Designing a minibinder against a DUF4939 protein

The target is a DUF4939 domain-containing protein from Astatotilapia calliptera, possibly a single domain of it. The site is a mostly helical surface with an adjoining loop, mixing hydrophobic and charged side chains.

Target sequence: LEGDSSHPAPQETLAAATAGPSSAATPSSDGPLPSPEPFTGETEKCSGFLAQCSLIFCEQRRFHNNDGAKIAFFVQMLRDRALKWAQVVLNSDPEISFERFVASFKTVFNREECHM

Starting binder: HDDDDDDDVLEALAEAQKLLQTFQYLEKQFKEEQEELKALRRSSGSDDEDIEFAKMIIKSLMQLMEEAIAKLKEIFKKNPKAFRLFERRFLRN

Modelled complex:
């Protein structure tokens, strides 16, 4: 395992790998792209959350052509009313594409950008 | 289609039942959000942002419900026998 911790291997990688479980995790999440902050439904944070997710999905091949993986990751970063809403959408359309899922999400949480 | 399309009829019926369950779930969520909006409007301390959020959730729920109904109508338009069976089973529940 590369441990891509060639940036000062020491603390940041260990912090990200804390408790050893992330030593199986690849360095790509330790690299230049931080994980998004969990999103609780604050409108002003929606665009930043979406941008961070989008960058991760572009960078990691496990998400390529895999809407299920994208949705699972996206939902894991949701909290509170945002998570509740996502569960309603997924319960109503379990085979929803990621694009439609995000479009639905935006109509509720990113109101100033309602050009969808 | 009677004899040759039994699998198609059963498949359509199963999909229709799933859409009905989806619609009922959404209807419950919709009614709950309507009550939340009413409570927010009665509270003199409610933030306008909270009220607008509730309105947007209600709008999204209405759209999802309309989509479920539209899909259900398409199924029954393509498969009138499935509609008759659905009506009979649904009414007997």
């Amino acid at each position: 395992l590369e441990g891509d911790s060639s940036h000062p291997a020491p603390q940041e990688t260990l912090a990200a790998a804390t408790a050893g479980p992330s030593s199986a995790a690849t360095p790509s999440s330790d690299g230049p792209l931080p994980s998004p902050e969990p999103f609780t439904g604050e409108t002003e944070k929606c665009s930043g959350f979406l941008a961070q997710c989008s960058l991760i999905f572009c960078e990691q091949r496990r998400f390529h052509n895999n809407d299920g993986a994208k949705i699972a990751f996206f939902v894991q970063m949701l909290r509170d009313r945002a998570l509740k809403w996502a569960q309603v959408v997924l319960n109503s359309d379990p085979e929803i594409s990621f694009e439609r899922f995000v479009a639905s999400f935006k109509t509720v949480f990113n109101r100033e950008e309602c050009h969808m | 289609h009677d004899d040759d399309d039994d699998d198609d009829v059963l498949e359509a019926l199963a999909e229709a039942q799933k859409l009905l369950q989806t619609f009922q779930y959404l209807e419950k969520q919709f009614k709950e959000e309507q009550e939340e909006l009413k409570a927010l409007r009665r509270s003199s301390g409610s933030d306008d942002e909270d009220i607008e959020f509730a309105k947007m959730i209600i709008k999204s729920l209405m759209q999802l419900m309309e989509e479920a109904i539209a899909k259900l109508k398409e199924i029954f338009k393509k498969n009138p026998k499935a509609f008759r069976l659905f009506e009979r089973r649904f009414l007997r529940n």

The 93-residue binder meets the target with two helices. All structures and outcomes here come from computation, not measurement. Mutations are always in the binder, and each variant is built on and compared with the reference, the best design so far.

The first variant, p.Glu67Lys, reverses a charge on helix 2 that forms a salt bridge with target Arg100. What it does, basically, is reduce predicted binding. No reliable pose emerges; lysine probably repels the arginine that glutamate attracts.

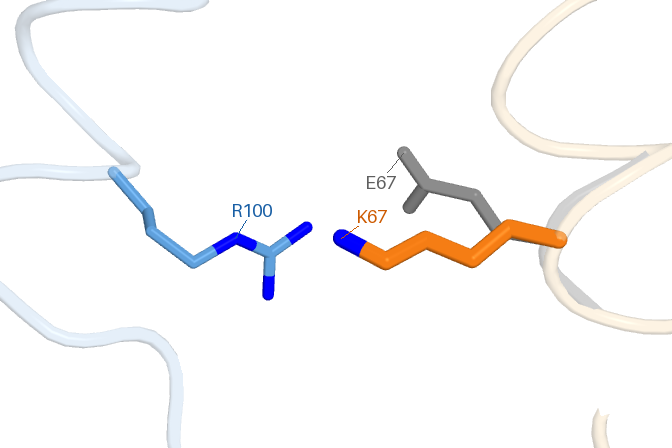
The p.Glu67Lys variant is overlaid on the reference pose near target Arg100, with the old side chain gray, the new one orange and target residues blue. Throughout, dashed lines are the polar contacts of just the one model drawn; the text goes by what most predictions agree on, which may be fewer bonds.

In p.Tyr25Met/p.Leu26Phe, both changes lie on helix 1. Tyr25 packs against target Val88 and Asn91, hydrogen-bonding to the latter, while Leu26 touches target Ser92. Computed scoring places the pair below the reference. The pose is uncertain, and neither mutation can be singled out.

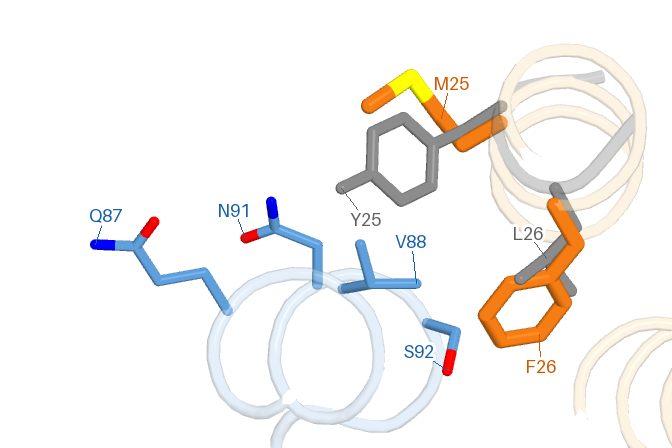
The p.Tyr25Met/p.Leu26Phe variant is overlaid on the reference pose near target Gln87, Val88, Asn91 and Ser92.

Next, p.Leu26Glu/p.Glu52Lys replaces the same leucine and a helix 2 glutamate that grazes target Arg111. This variant is a weaker predicted binder than the reference. It finds no convincing pose. Burying a charge at 26 or putting lysine near arginine could each be costly.

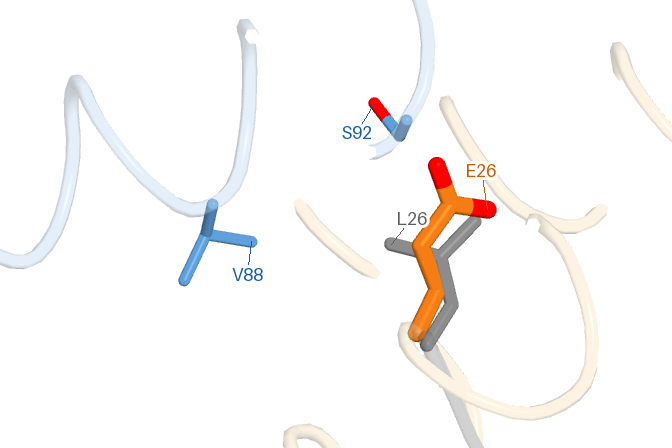
Here p.Leu26Glu is overlaid on the reference pose beside target Val88 and Ser92.

The variant p.Lys28Asp/p.Glu66Pro changes one residue in each helix, neither in steady contact with the target. All told, it is predicted to bind more weakly. Contacts do not explain this and the pose is unresolved, though proline may disrupt helix 2.

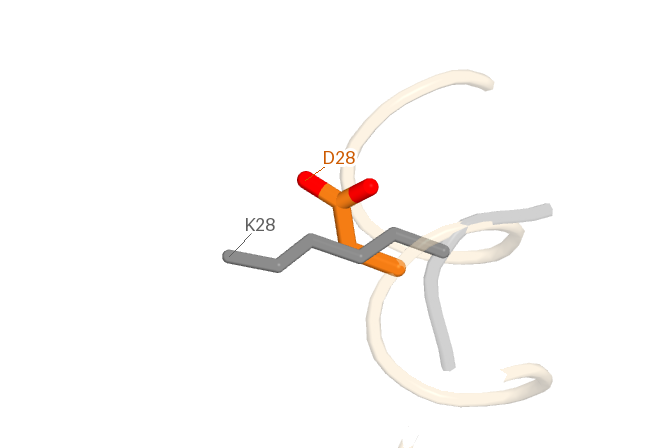
The close-up shows p.Lys28Asp, with no target residue near enough to draw.

With p.Ser60Met, a longer side chain replaces a helix 2 serine that only brushes target Trp85 and Val108. The modelled effect is reduced binding. No dependable pose remains, perhaps because there is little room here.

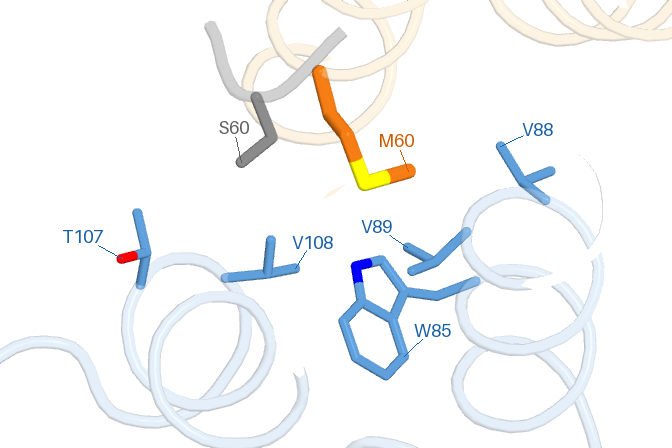
Here p.Ser60Met appears with target Trp85, Val88, Val89, Thr107 and Val108.

In p.Gln29Tyr/p.Ser60Trp, aromatics replace that serine and a helix 1 glutamine resting on target Val88. The prediction places this variant below the reference. Its pose is also uncertain. Crowding at 60 would fit again, but the tyrosine may contribute.

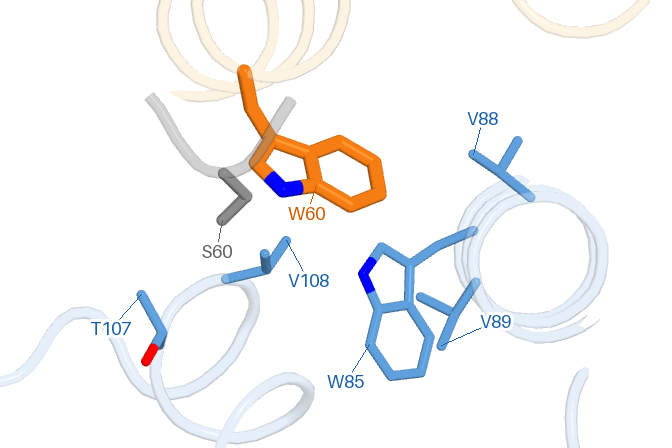
Here p.Ser60Trp appears with target Trp85, Val88, Val89, Thr107 and Val108.

The mutation p.Tyr25Thr removes the ring lying against target Val88 and Asn91, along with its hydrogen bond. This variant is a stronger predicted binder and becomes the reference. The pose shifts, bringing Thr25 against target Ser92. Binder Thr22 moves from target Ser92 to Asp93, binder Lys18 gains a salt bridge with target Glu95, and binder Phe53 reaches target Lys84. The smaller side chain probably lets the helices settle more favorably.

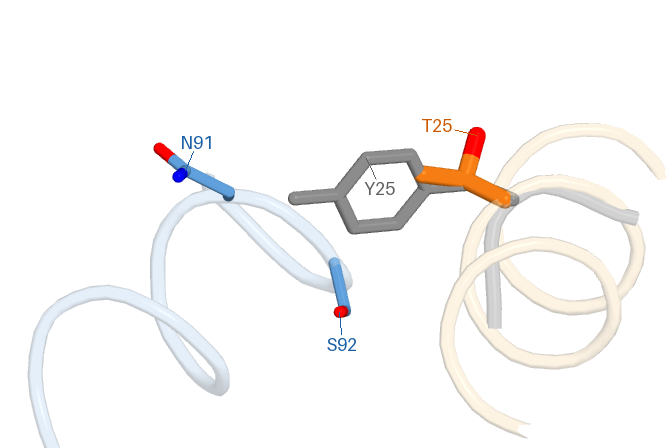
For p.Tyr25Thr, the old binder is overlaid on the new pose beside target Asn91 and Ser92.

The pair p.Glu49Ala/p.Glu67Lys removes helix 2 salt bridges to target Arg81 and Arg100, respectively. All told, it is expected to bind far more weakly. No credible pose appears. Lost charge pairing is a likely cause, though the alanine's share is unknown.

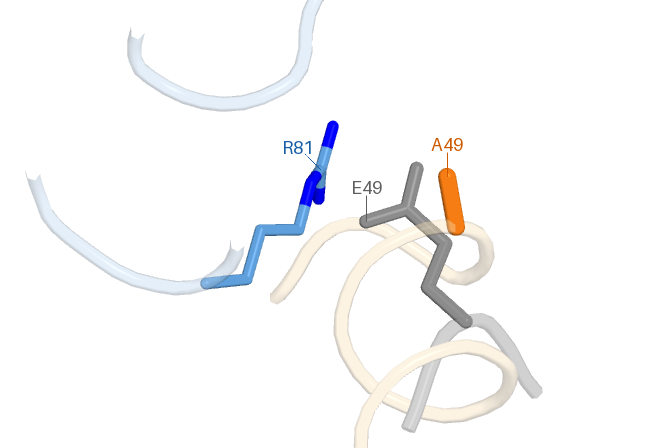
Here p.Glu49Ala appears with target Arg81.

In p.Gln34Arg/p.Leu61Ile, the helix 1 glutamine has no lasting target contact, while the helix 2 leucine packs against target Val88. What the pair does is sharply reduce predicted binding. The binder cannot be placed reliably. Isoleucine branches nearer the backbone and may fit poorly, but it is not tested alone.

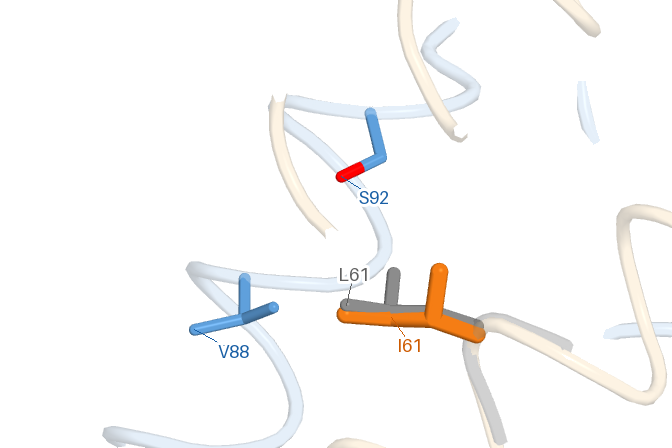
Here p.Leu61Ile appears with target Val88 and Ser92.

The mutation p.Glu67Leu swaps the partner of target Arg100 for a neutral, hydrophobic residue. Computed scoring puts it far below the reference. Leu67 makes no steady target contact. Together with the lysine result, this suggests that the negative charge itself helps at this stage.

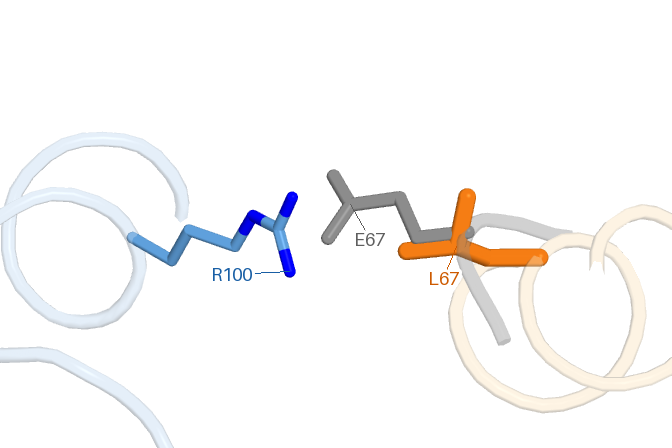
Here p.Glu67Leu appears with target Arg100.

Next comes p.Thr25Asp/p.Phe53Trp. Thr25 touches target Ser92, and Phe53 on helix 2 nestles among target Arg81, Lys84, Trp85 and Phe109. This variant is a much weaker predicted binder. Its pose is unresolved; either a charge at 25 or an oversized ring at 53 could be responsible.

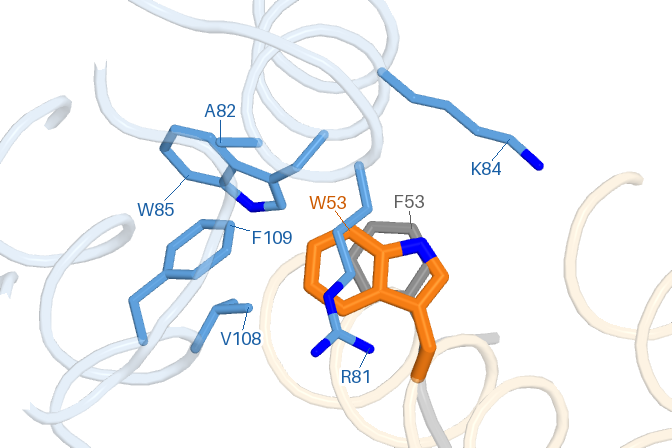
Here p.Phe53Trp appears with target Arg81, Ala82, Lys84, Trp85, Val108 and Phe109.

In p.Leu64Phe/p.Lys71Asn, both on helix 2, the leucine contacts target Val89 and Ile96 and the lysine has no steady partner. All told, the variant is predicted to bind more strongly, and it becomes the reference. In a shifted pose, Phe64 lies against target Trp85, Val88 and Ser92, while Asn71 stays unengaged. Binder Thr22 returns to target Ser92, binder Thr25 leaves it for target Asn91, binder Leu26 also reaches that asparagine, and binder Phe53 loses target Trp85. The new ring may cover this hydrophobic patch better, although the two mutations are not separated.

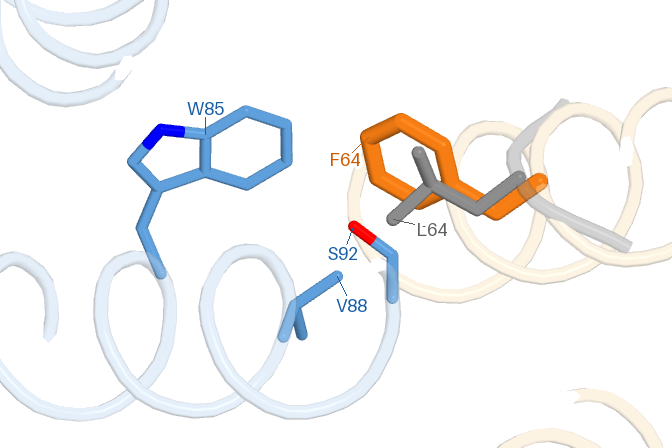
For p.Leu64Phe, the old binder is overlaid on the new pose beside target Trp85, Val88 and Ser92.

The variant p.Phe53Ile/p.Phe64Met replaces that ring and the one against target Arg81, Lys84 and Phe109. The modelled result is a large drop in binding. Ile53 keeps only target Arg81, and Met64 moves to target Val89. As the pose shifts, binder Thr22 loses target Ser92, and binder Thr25 and Leu26 lose target Asn91, with Thr25 sliding back to Ser92. One or both rings likely help seat the binder.

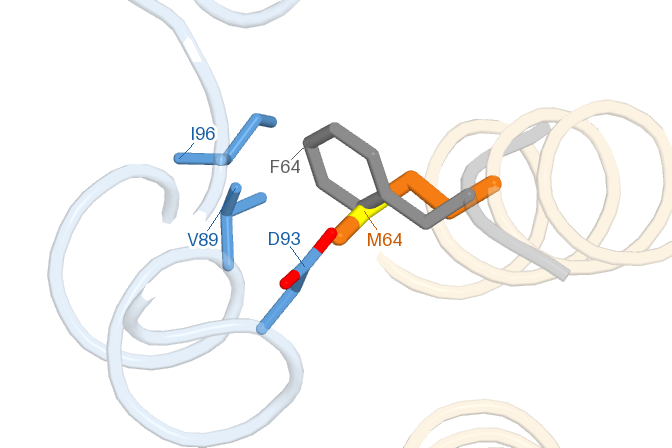
For p.Phe64Met, the old binder is overlaid on the new pose beside target Val89, Asp93 and Ile96.

With p.Lys18Ala/p.Leu61Gly, helix 1 gives up its salt bridge to target Glu95 and helix 2 its leucine against target Val88. The prediction places the pair far below the reference. No trustworthy pose results. Either loss could matter, and glycine may also loosen the helix.

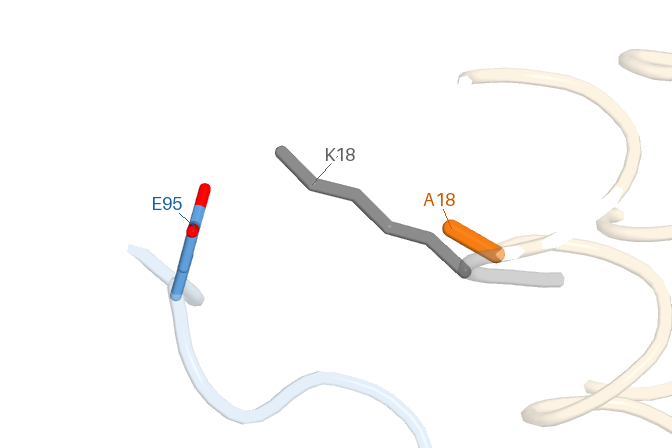
Here p.Lys18Ala appears with target Glu95.

The mutation p.Ser60Asp charges a position that now packs against target Trp85. This variant is a far weaker predicted binder. Asp60 holds no steady contact, binder Met56 loses target Trp85, and binder Ile57 loses target Lys84. Considering methionine and tryptophan too, this spot seems to suit a small, uncharged residue.

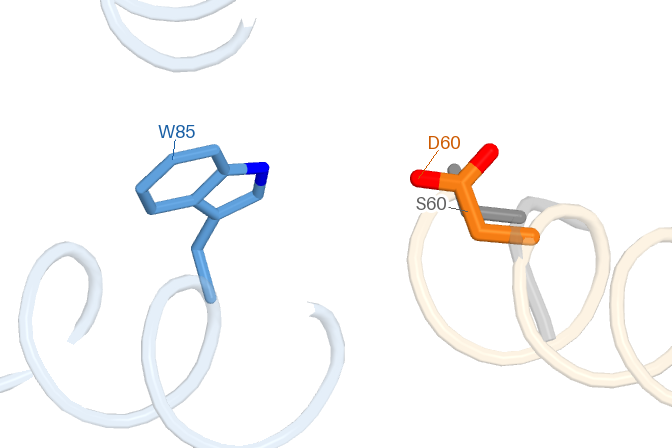
Here p.Ser60Asp appears with target Trp85.

In p.Thr22Ile/p.Glu49Asp, the helix 1 threonine touches target Ser92, while the glutamate makes a salt bridge and a backbone hydrogen bond with target Arg81. All told, this variant is predicted to bind more strongly and becomes the reference. Ile22 keeps target Ser92 and adds Pro94 in the target's loop. Asp49 keeps the hydrogen bond but loses the salt bridge. Extra hydrophobic packing plausibly explains the gain, though neither mutation is isolated.

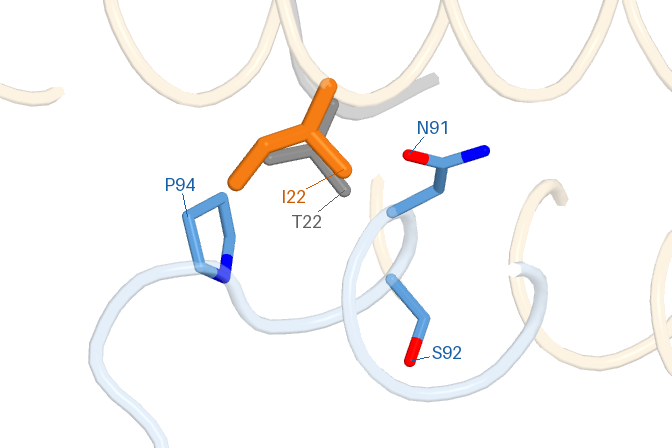
Here p.Thr22Ile appears with target Asn91, Ser92 and Pro94.

That design, p.Thr22Ile/p.Tyr25Thr/p.Glu49Asp/p.Leu64Phe/p.Lys71Asn, is the best overall. Its predicted binding is far better than the starting binder's, and its interface is modelled with confidence.

Final binder: HDDDDDDDVLEALAEAQKLLQIFQTLEKQFKEEQEELKALRRSSGSDDDDIEFAKMIIKSLMQFMEEAIANLKEIFKKNPKAFRLFERRFLRN

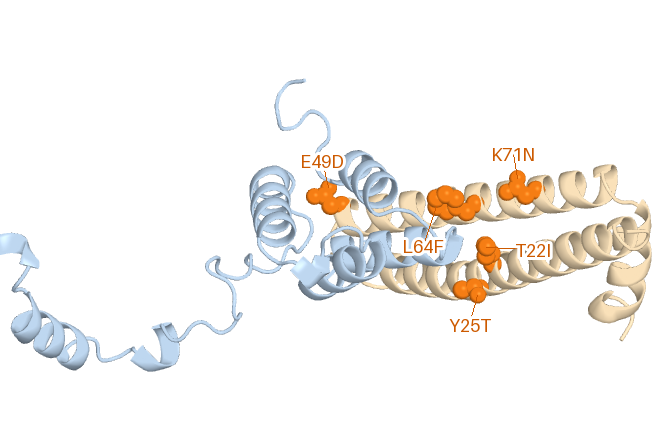
The final complex shows the target in pale blue and the binder in pale orange, with side chains that differ from the start as orange spheres.

Against this target, the predictions favor a hydrophobic face on binder helix 2: Phe53 against target Arg81, Lys84 and Phe109, Met56, Ile57 and Leu61 along target Trp85 and Val88, and Phe64 against target Val88 and Ser92. Between them, small, neutral Ser60 meets target Trp85. On helix 1, they favor compact Thr25 and polar Gln29 beside target Asn91, with hydrophobic Ile22 and Leu26 over target Ser92.

Complementary charges frame this core. Binder Lys18 pairs with target Glu95, binder Glu33 and Glu36 with target Lys84, and binder Asp50 with target Arg81. Binder Glu67 also looks worth keeping, although its salt bridge is not among the final contacts. The predictions most directly disfavor bulk or negative charge at 60, tyrosine at 25, and loss of the acid at 67. Paired mutations also caution against replacing the phenylalanines or Leu61, or putting proline or glycine into helix 2.